Engineer: The target is a bacterial isopropylmalate/homocitrate/citramalate synthase: MKGVEIVKAYYNSFNQKDWQGMLDLLDENIRHESNQGDVRVGKEKFTAFLQKMDESYEETLTDMVFLAEETGTRVAVEFVVNGIYKKGEEGLPEAHGQTYVLPAGAFLEVKDGKITRVTTYYNLTLWIELVSK

The starting design is a 67-residue minibinder: SREELIRRYIELLRELEREYGERYSDVIEAFERLLREYEYSEEKLRRHIRFLERFLEKADEIEFWIV

Predicted structure:
Amino acid sequence: MKGVEIVKAYYNSFNQKDWQGMLDLLDENIRHESNQGDVRVGKEKFTAFLQKMDESYEETLTDMVFLAEETGTRVAVEFVVNGIYKKGEEGLPEAHGQTYVLPAGAFLEVKDGKITRVTTYYNLTLWIELVSK
Amino acid sequence: SREELIRRYIELLRELEREYGERYSDVIEAFERLLREYEYSEEKLRRHIRFLERFLEKADEIEFWIV
Repeated sequence: MKGVEIVKAYYNSFNQKDWQGMLDLLDENIRHESNQGDVRVGKEKFTAFLQKMDESYEETLTDMVFLAEETGTRVAVEFVVNGIYKKGEEGLPEAHGQTYVLPAGAFLEVKDGKITRVTTYYNLTLWIELVSK
Repeated sequence: SREELIRRYIELLRELEREYGERYSDVIEAFERLLREYEYSEEKLRRHIRFLERFLEKADEIEFWIV
């Protein structure tokens, strides 16, 4: 399966809230990064991220465009995040069920039919403004 | 008073800048813009102040992670 097809399946699973479907596409040592500089390695930490996503947010990605270089091992995607902020925690903005819509994207690496890296990019300032106003 | 709340808000932003200006400039920028662009009620100002106080206390433990 070419890298772009794997990445499409990954984000389709995200939109269906099929967390296991996402995990099945990941390398055991998946490197999960954000443009804020955070890094988590391994499926255990990725599972914790998905549990938080399920509990605290409800996000659907739209307007997805997938790009890949010639070898298909590096994939980029841009999309719009349509979210509901359901549950907060101390130190984060309060959640009241407020909605947010913002552009985002990711850069991914695929090897041997598995995603080995996901680096997600979004405007954190904008997200904070949308959920705190 | 509303003026007292605004002074506290600005004080917290200054403290956040001193402690976390490099790592959390996005948080600072967001709340600076919100304060500048909106005329908030006292209730809303207190809500923002509560967030800033808790964020300062928890900042080393917090990660912002959507999508």

Where does it sit?

Analyst: The binder's second helix lies along target residues Leu124 to Lys133, and its third meets the target loop from Glu90 to Glu94. Its tail, residues 62 to 67, reaches across target residues including Arg40, Phe49, Tyr122 and Trp127. These structures and all binding outcomes are computed predictions, not measurements. Each mutant is compared with the running best, and only improvements carry forward.

Engineer: Does E63A do anything to binding at all?

Analyst: Yes, it greatly weakens predicted binding. In the binder's tail, Glu63 forms a salt bridge with target Arg40, despite sitting near the target's negative Asp38. Alanine removes both the repulsion and the bridge, and the bridge apparently matters more.

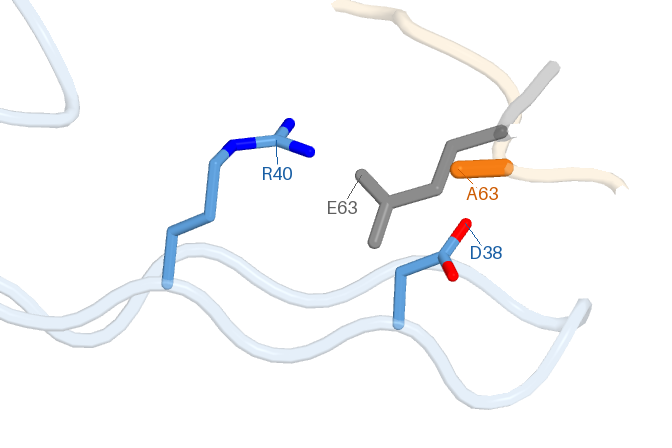
E63A, with the old side chain gray, the new one orange, and target Asp38 and Arg40 blue. Dashes in these pictures mark polar contacts in a single prediction; the text goes by what most predictions agree on, which may be fewer bonds.

Engineer: Does I66R strengthen or weaken the complex?

Analyst: It's predicted to weaken it. The tail's Ile66 rests against target Tyr57, Tyr122 and Trp127. Arginine keeps Tyr122 and gains a salt bridge to target Glu59, which seems not to repay leaving the other rings.

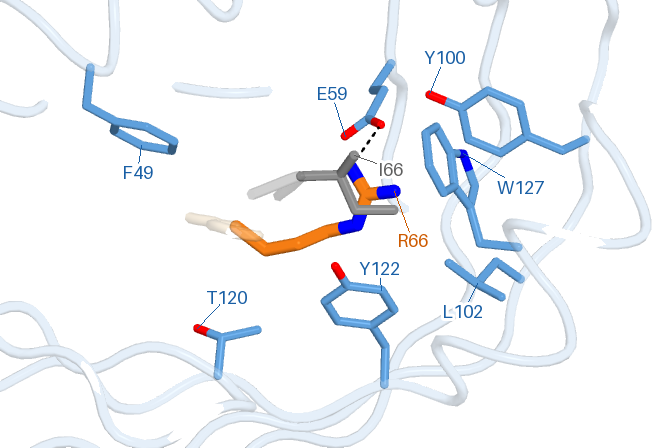
I66R near target Glu59, Tyr122 and Trp127.

Engineer: Can you tell me whether L34K damages the interface?

Analyst: Yes, predicted binding suffers badly. Leu34, on the second helix, lies against target Ser132 and Lys133. Lysine meets target Glu129 instead, and several contacts along the helix disappear, suggesting that leucine helps seat it.

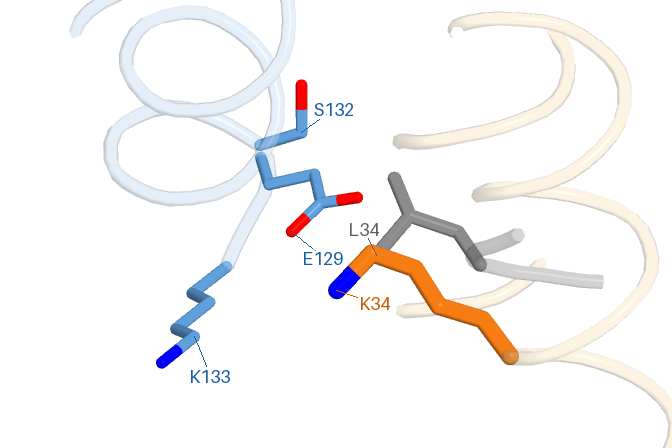
L34K beside target Glu129, Ser132 and Lys133.

Engineer: Does I62Y affect binding at all?

Analyst: Yes, modelled binding is far weaker. Ile62, at the start of the tail, touches target Gly91 and Leu92. Tyrosine hydrogen-bonds to the Gly91 backbone but leaves Leu92, and the second helix loses contacts too. The ring may be too bulky here.

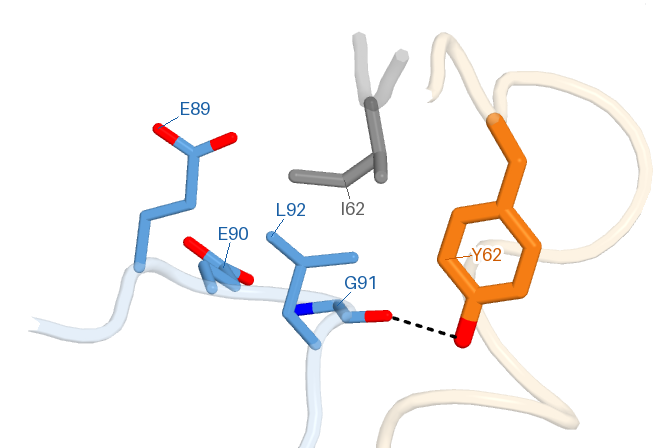
I62Y beside target residues Glu89 to Leu92.

Engineer: Does E53Q strengthen or weaken the complex?

Analyst: It's predicted to strengthen it, and this mutant becomes the running best. Neither side chain at this third-helix position holds a target contact. Elsewhere, binder Arg23 gains a backbone hydrogen bond to target Gln36, while binder Phe64 loses one to target Tyr122. The contacts don't clearly explain the gain.

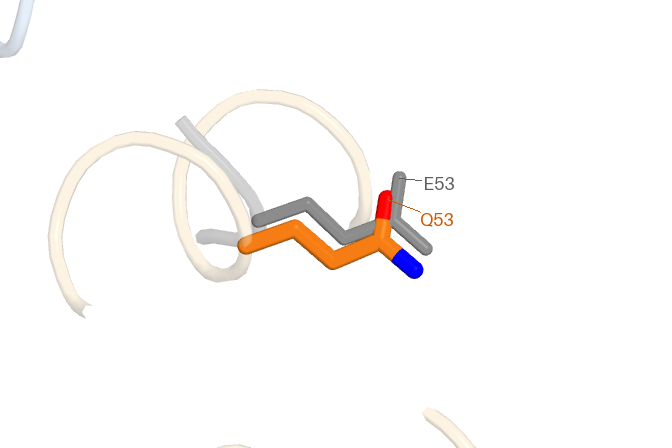
E53Q, with no target residue close enough to draw.

Engineer: Would R54Y damage the interface?

Analyst: Yes, binding is expected to suffer greatly. Arg54, on the third helix, forms a salt bridge with target Glu90. Tyrosine leans on target Glu90 and Gly91, but a neutral ring probably can't replace that charge pairing.

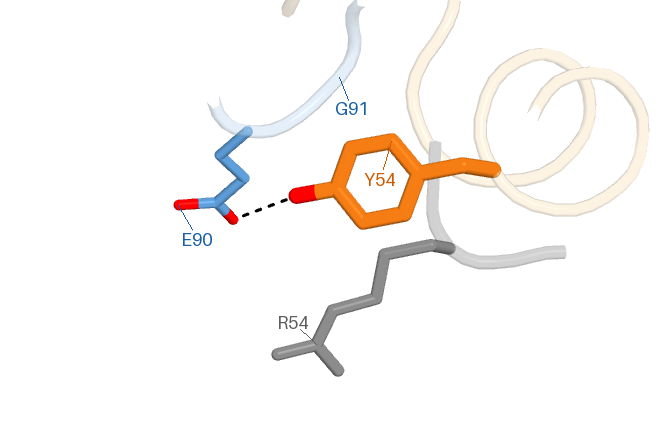
R54Y beside target Glu90 and Gly91.

Engineer: With E53Q in place, does I66R do anything to binding?

Analyst: Yes, it sharply weakens predicted binding. Arginine again trades target Tyr57 and Trp127 for contacts that include the Glu59 bridge. Binder Val67 also loses its backbone hydrogen bond to Glu59, so the new pairing may pull the tail out of place.

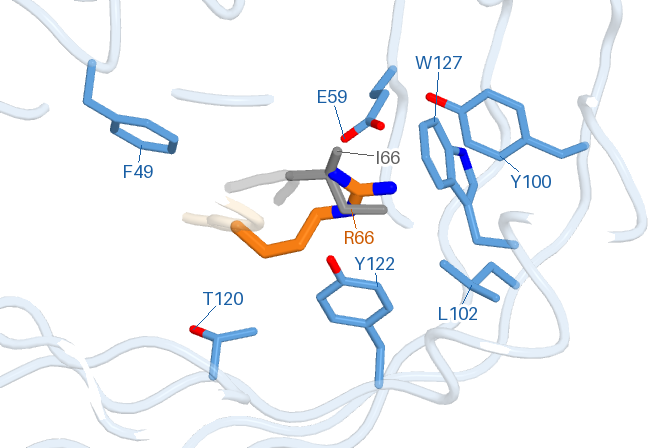
I66R in the E53Q design, near target Glu59, Tyr122 and Trp127.

Engineer: Does I66Q make the complex stronger or weaker?

Analyst: Far weaker, in the prediction. Glutamine leaves isoleucine's aromatic partners for target His32, Ser34 and Phe49, and neighbouring binder Trp65 picks up new contacts. Since glutamine is neutral, charge alone is unlikely to be the trouble here.

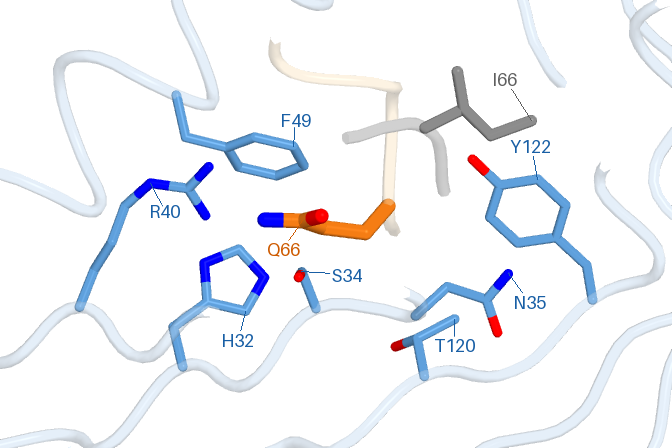
I66Q near target His32, Ser34 and Phe49.

Engineer: Can you tell me whether R23W harms the interface?

Analyst: Yes, predicted binding suffers severely. In the running best, Arg23 on the second helix has a salt bridge to target Asp38 alongside its backbone bond to target Gln36. Tryptophan can't supply that charge, but this mutant can't be placed reliably, so its contacts are unknown.

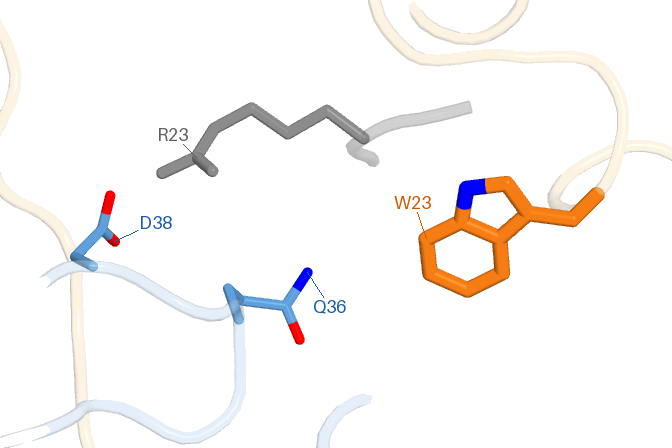
R23W laid onto the earlier design's pose, near target Gln36 and Asp38.

Engineer: Does Y40L change binding at all?

Analyst: Not really, it's predicted to be about neutral, and it isn't kept. Tyr40, in a binder loop, only grazes target Lys133, and leucine makes no lasting contact. There seems to be little to lose here.

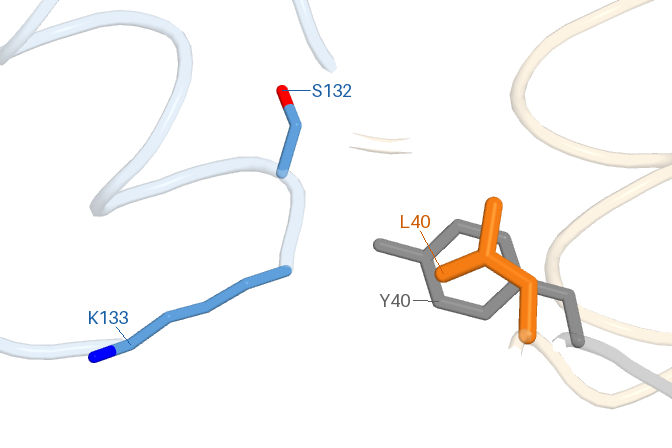
Y40L near target Ser132 and Lys133.

Engineer: Does I66V strengthen or weaken the complex?

Analyst: It greatly weakens the modelled complex. Valine is just one carbon smaller, yet it leaves target Tyr57 and Trp127 for Ser34 and Thr120. Binder Phe64 also loses target Trp127 and Ile128. Being hydrophobic apparently isn't enough without isoleucine's reach and shape.

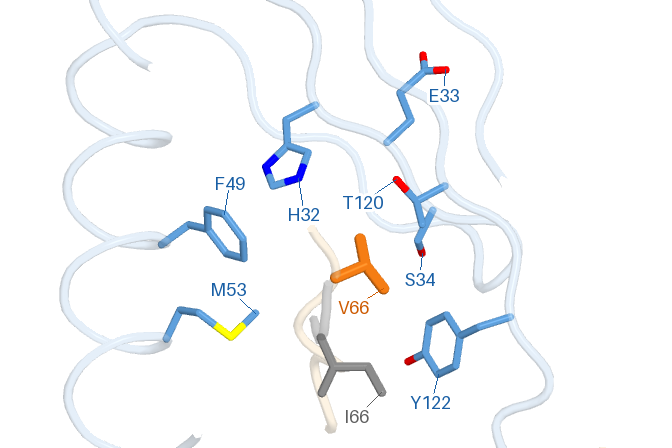
I66V near target His32, Ser34, Thr120 and Tyr122.

Engineer: Would I62N damage the interface?

Analyst: Yes, predicted binding drops steeply. Binder Ile62 sits against target Gly91, which asparagine hardly reaches, and binder Arg54 loses its bridge to target Glu90. Together with the tyrosine swap, this suggests a preference for a medium-sized nonpolar side chain.

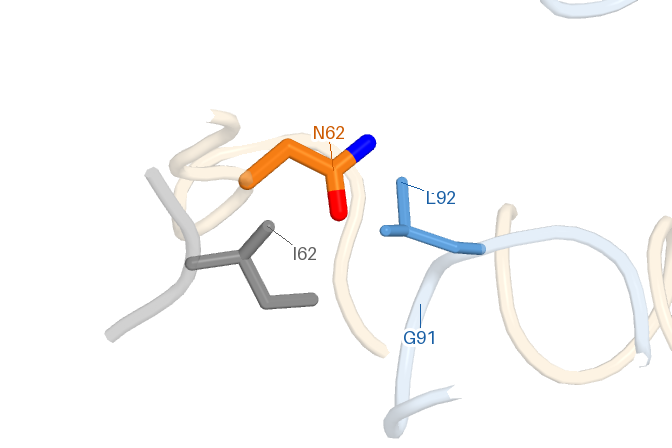
I62N beside target Gly91 and Leu92.

Engineer: Does Y9M do anything to binding?

Analyst: Yes, it strengthens predicted binding, making Y9M+E53Q the running best. Neither residue at this first-helix position keeps contact with the target, and binder His48 even loses its hydrogen bond to the backbone of target Ser132. An effect on the binder's own fold is possible, but the contacts offer no explanation.

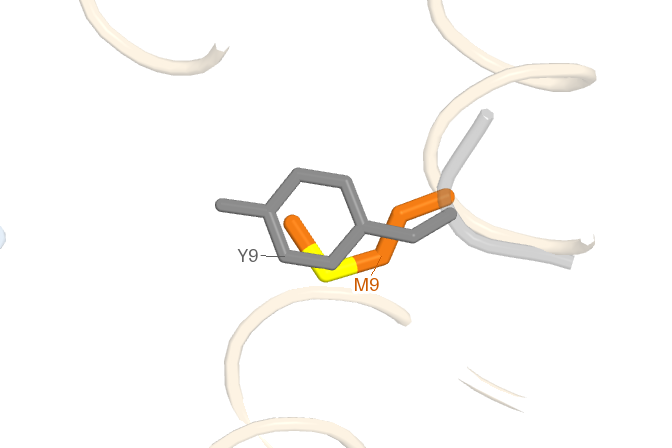
Y9M, with no target residue near enough to show.

Engineer: Does E63G strengthen or weaken the complex?

Analyst: It's predicted to weaken it greatly, and no dependable binding position emerges. Like alanine, glycine can't bridge to target Arg40, and it may also make the tail floppier.

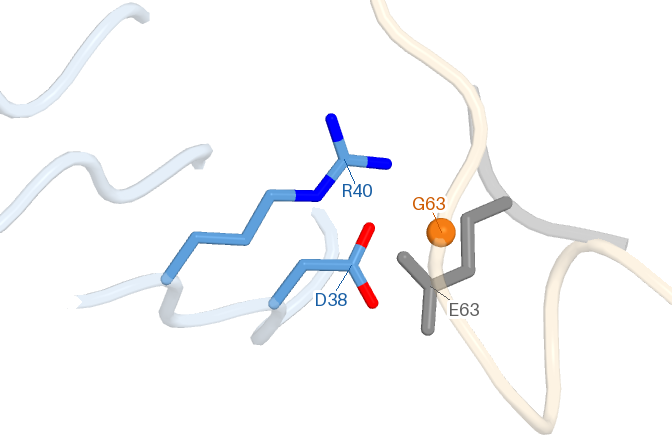
E63G near target Asp38 and Arg40.

Engineer: On top of Y9M+E53Q, does I66R damage the interface?

Analyst: Yes, binding is expected to suffer heavily. Isoleucine still contacts target Tyr57, Tyr122 and Trp127, whereas the arginine mutant's placement is now too uncertain to describe. A poor fit against those rings remains a plausible cause.

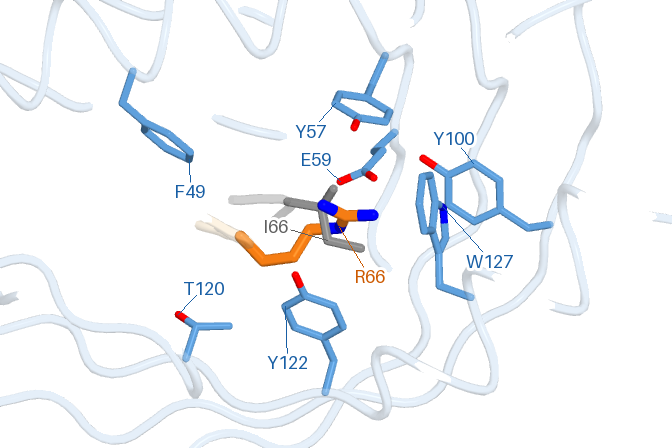
I66R in the Y9M+E53Q design, near target Tyr57, Glu59, Tyr122 and Trp127.

Engineer: Does E29R have any effect on binding?

Analyst: Yes, computed binding is much weaker. Glu29, on the second helix, rests on target Thr125, while arginine finds no stable partner. Binder Asp26 also loses its hydrogen bond to Thr125 and its contact with target Leu124, so the helix may sit less snugly.

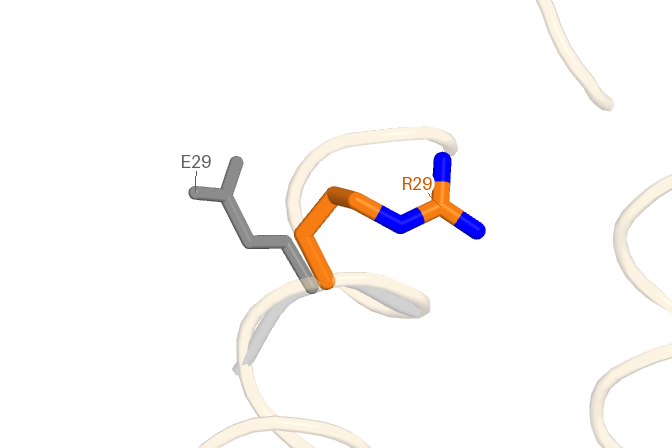
E29R, with the old binder laid onto the new pose and no target residue close enough to draw.

Engineer: Does F51D strengthen or weaken the complex?

Analyst: It weakens the predicted complex greatly. Phe51, on the third helix, covers target Leu92 and Pro93. Aspartate keeps only Pro93 and puts a negative charge near target Glu94, probably adding repulsion to the loss of nonpolar packing.

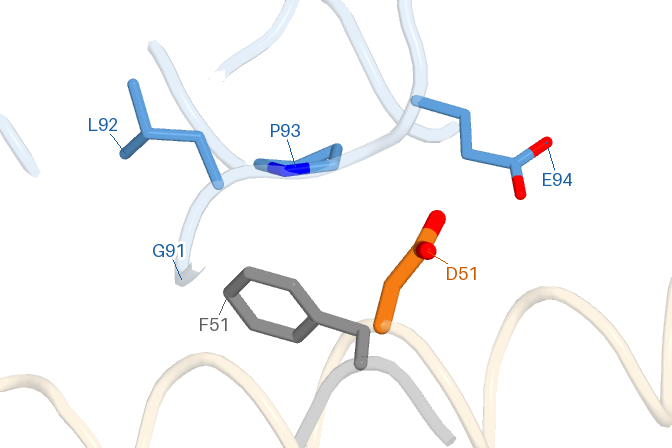
F51D beside target residues Gly91 to Glu94.

Engineer: Can you tell me whether F31M hurts the interface?

Analyst: Yes, predicted binding suffers. Phe31, on the second helix, presses against target Ile128 and Ser132, which methionine only brushes. The broad ring seems to fill that space better than a flexible chain.

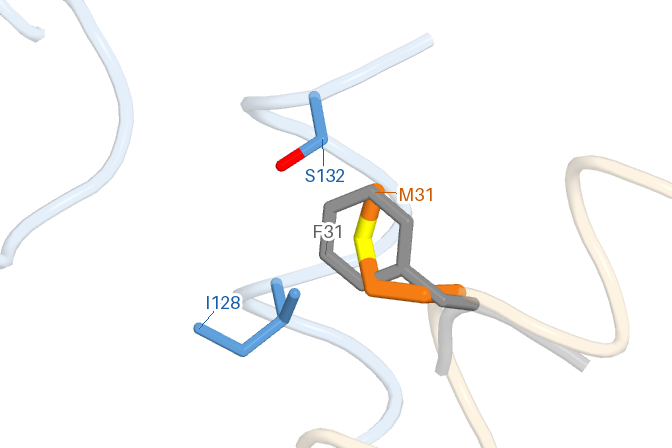
F31M beside target Ile128 and Ser132.

Engineer: Does W65Y do anything to binding at all?

Analyst: Yes, it weakens modelled binding. The tail's Trp65 spans target His32, Glu33, Ser34, Asp38, Arg40 and Phe49. Tyrosine keeps Phe49 but shifts to target Lys52 and Met53. Its smaller ring apparently can't cover the same strand surface.

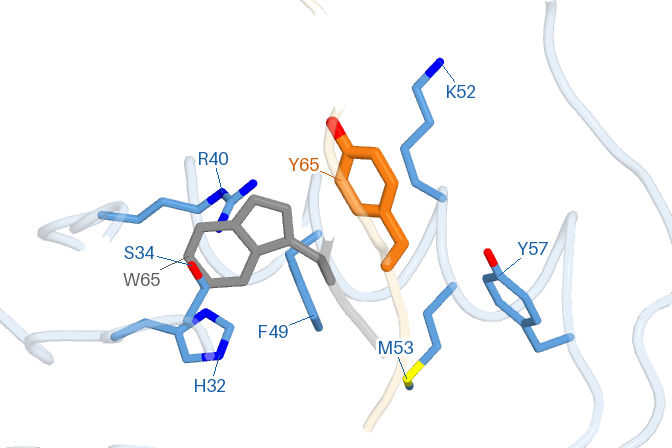
W65Y near target His32, Arg40, Phe49, Lys52 and Met53.

Engineer: Which design comes out best overall?

Analyst: Y9M+E53Q, which is predicted to bind far better than the start: SREELIRRMIELLRELEREYGERYSDVIEAFERLLREYEYSEEKLRRHIRFLQRFLEKADEIEFWIV

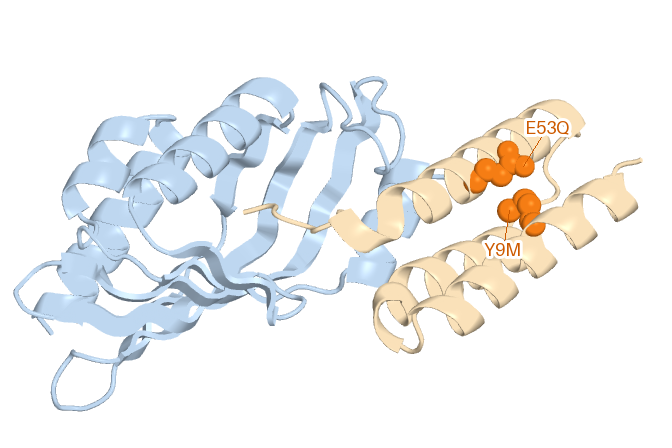
The final complex, with the target pale blue, the binder pale orange, and binder Met9 and Gln53 as orange spheres.

Engineer: What does this target want from a binder?

Analyst: The predictions favor closely fitted hydrophobic side chains. In the binder's tail, that means Ile62 against target Gly91, Trp65 across the strand surface, and Ile66 among target Tyr57, Tyr122 and Trp127. Binder Phe64 and Val67 add packing, though no swap tests them. On the helices, the preference is for Phe31 at target Ile128, Leu34 at target Ser132 and Lys133, and Phe51 over target Leu92 and Pro93.

They also favor keeping binder Glu63 opposite target Arg40, binder Arg23 opposite target Asp38, and binder Glu29 at target Thr125. Binder Arg54 is preferred to tyrosine, although its bridge to target Glu90 doesn't persist in the final model.

The predictions argue against shrinking the fitted side chains, making them polar, or giving up their packing for a new hydrogen bond or salt bridge. Both predicted gains, Met9 and Gln53, lie outside the binder's contact surface, so such positions are worth exploring while the interface side chains stay in place.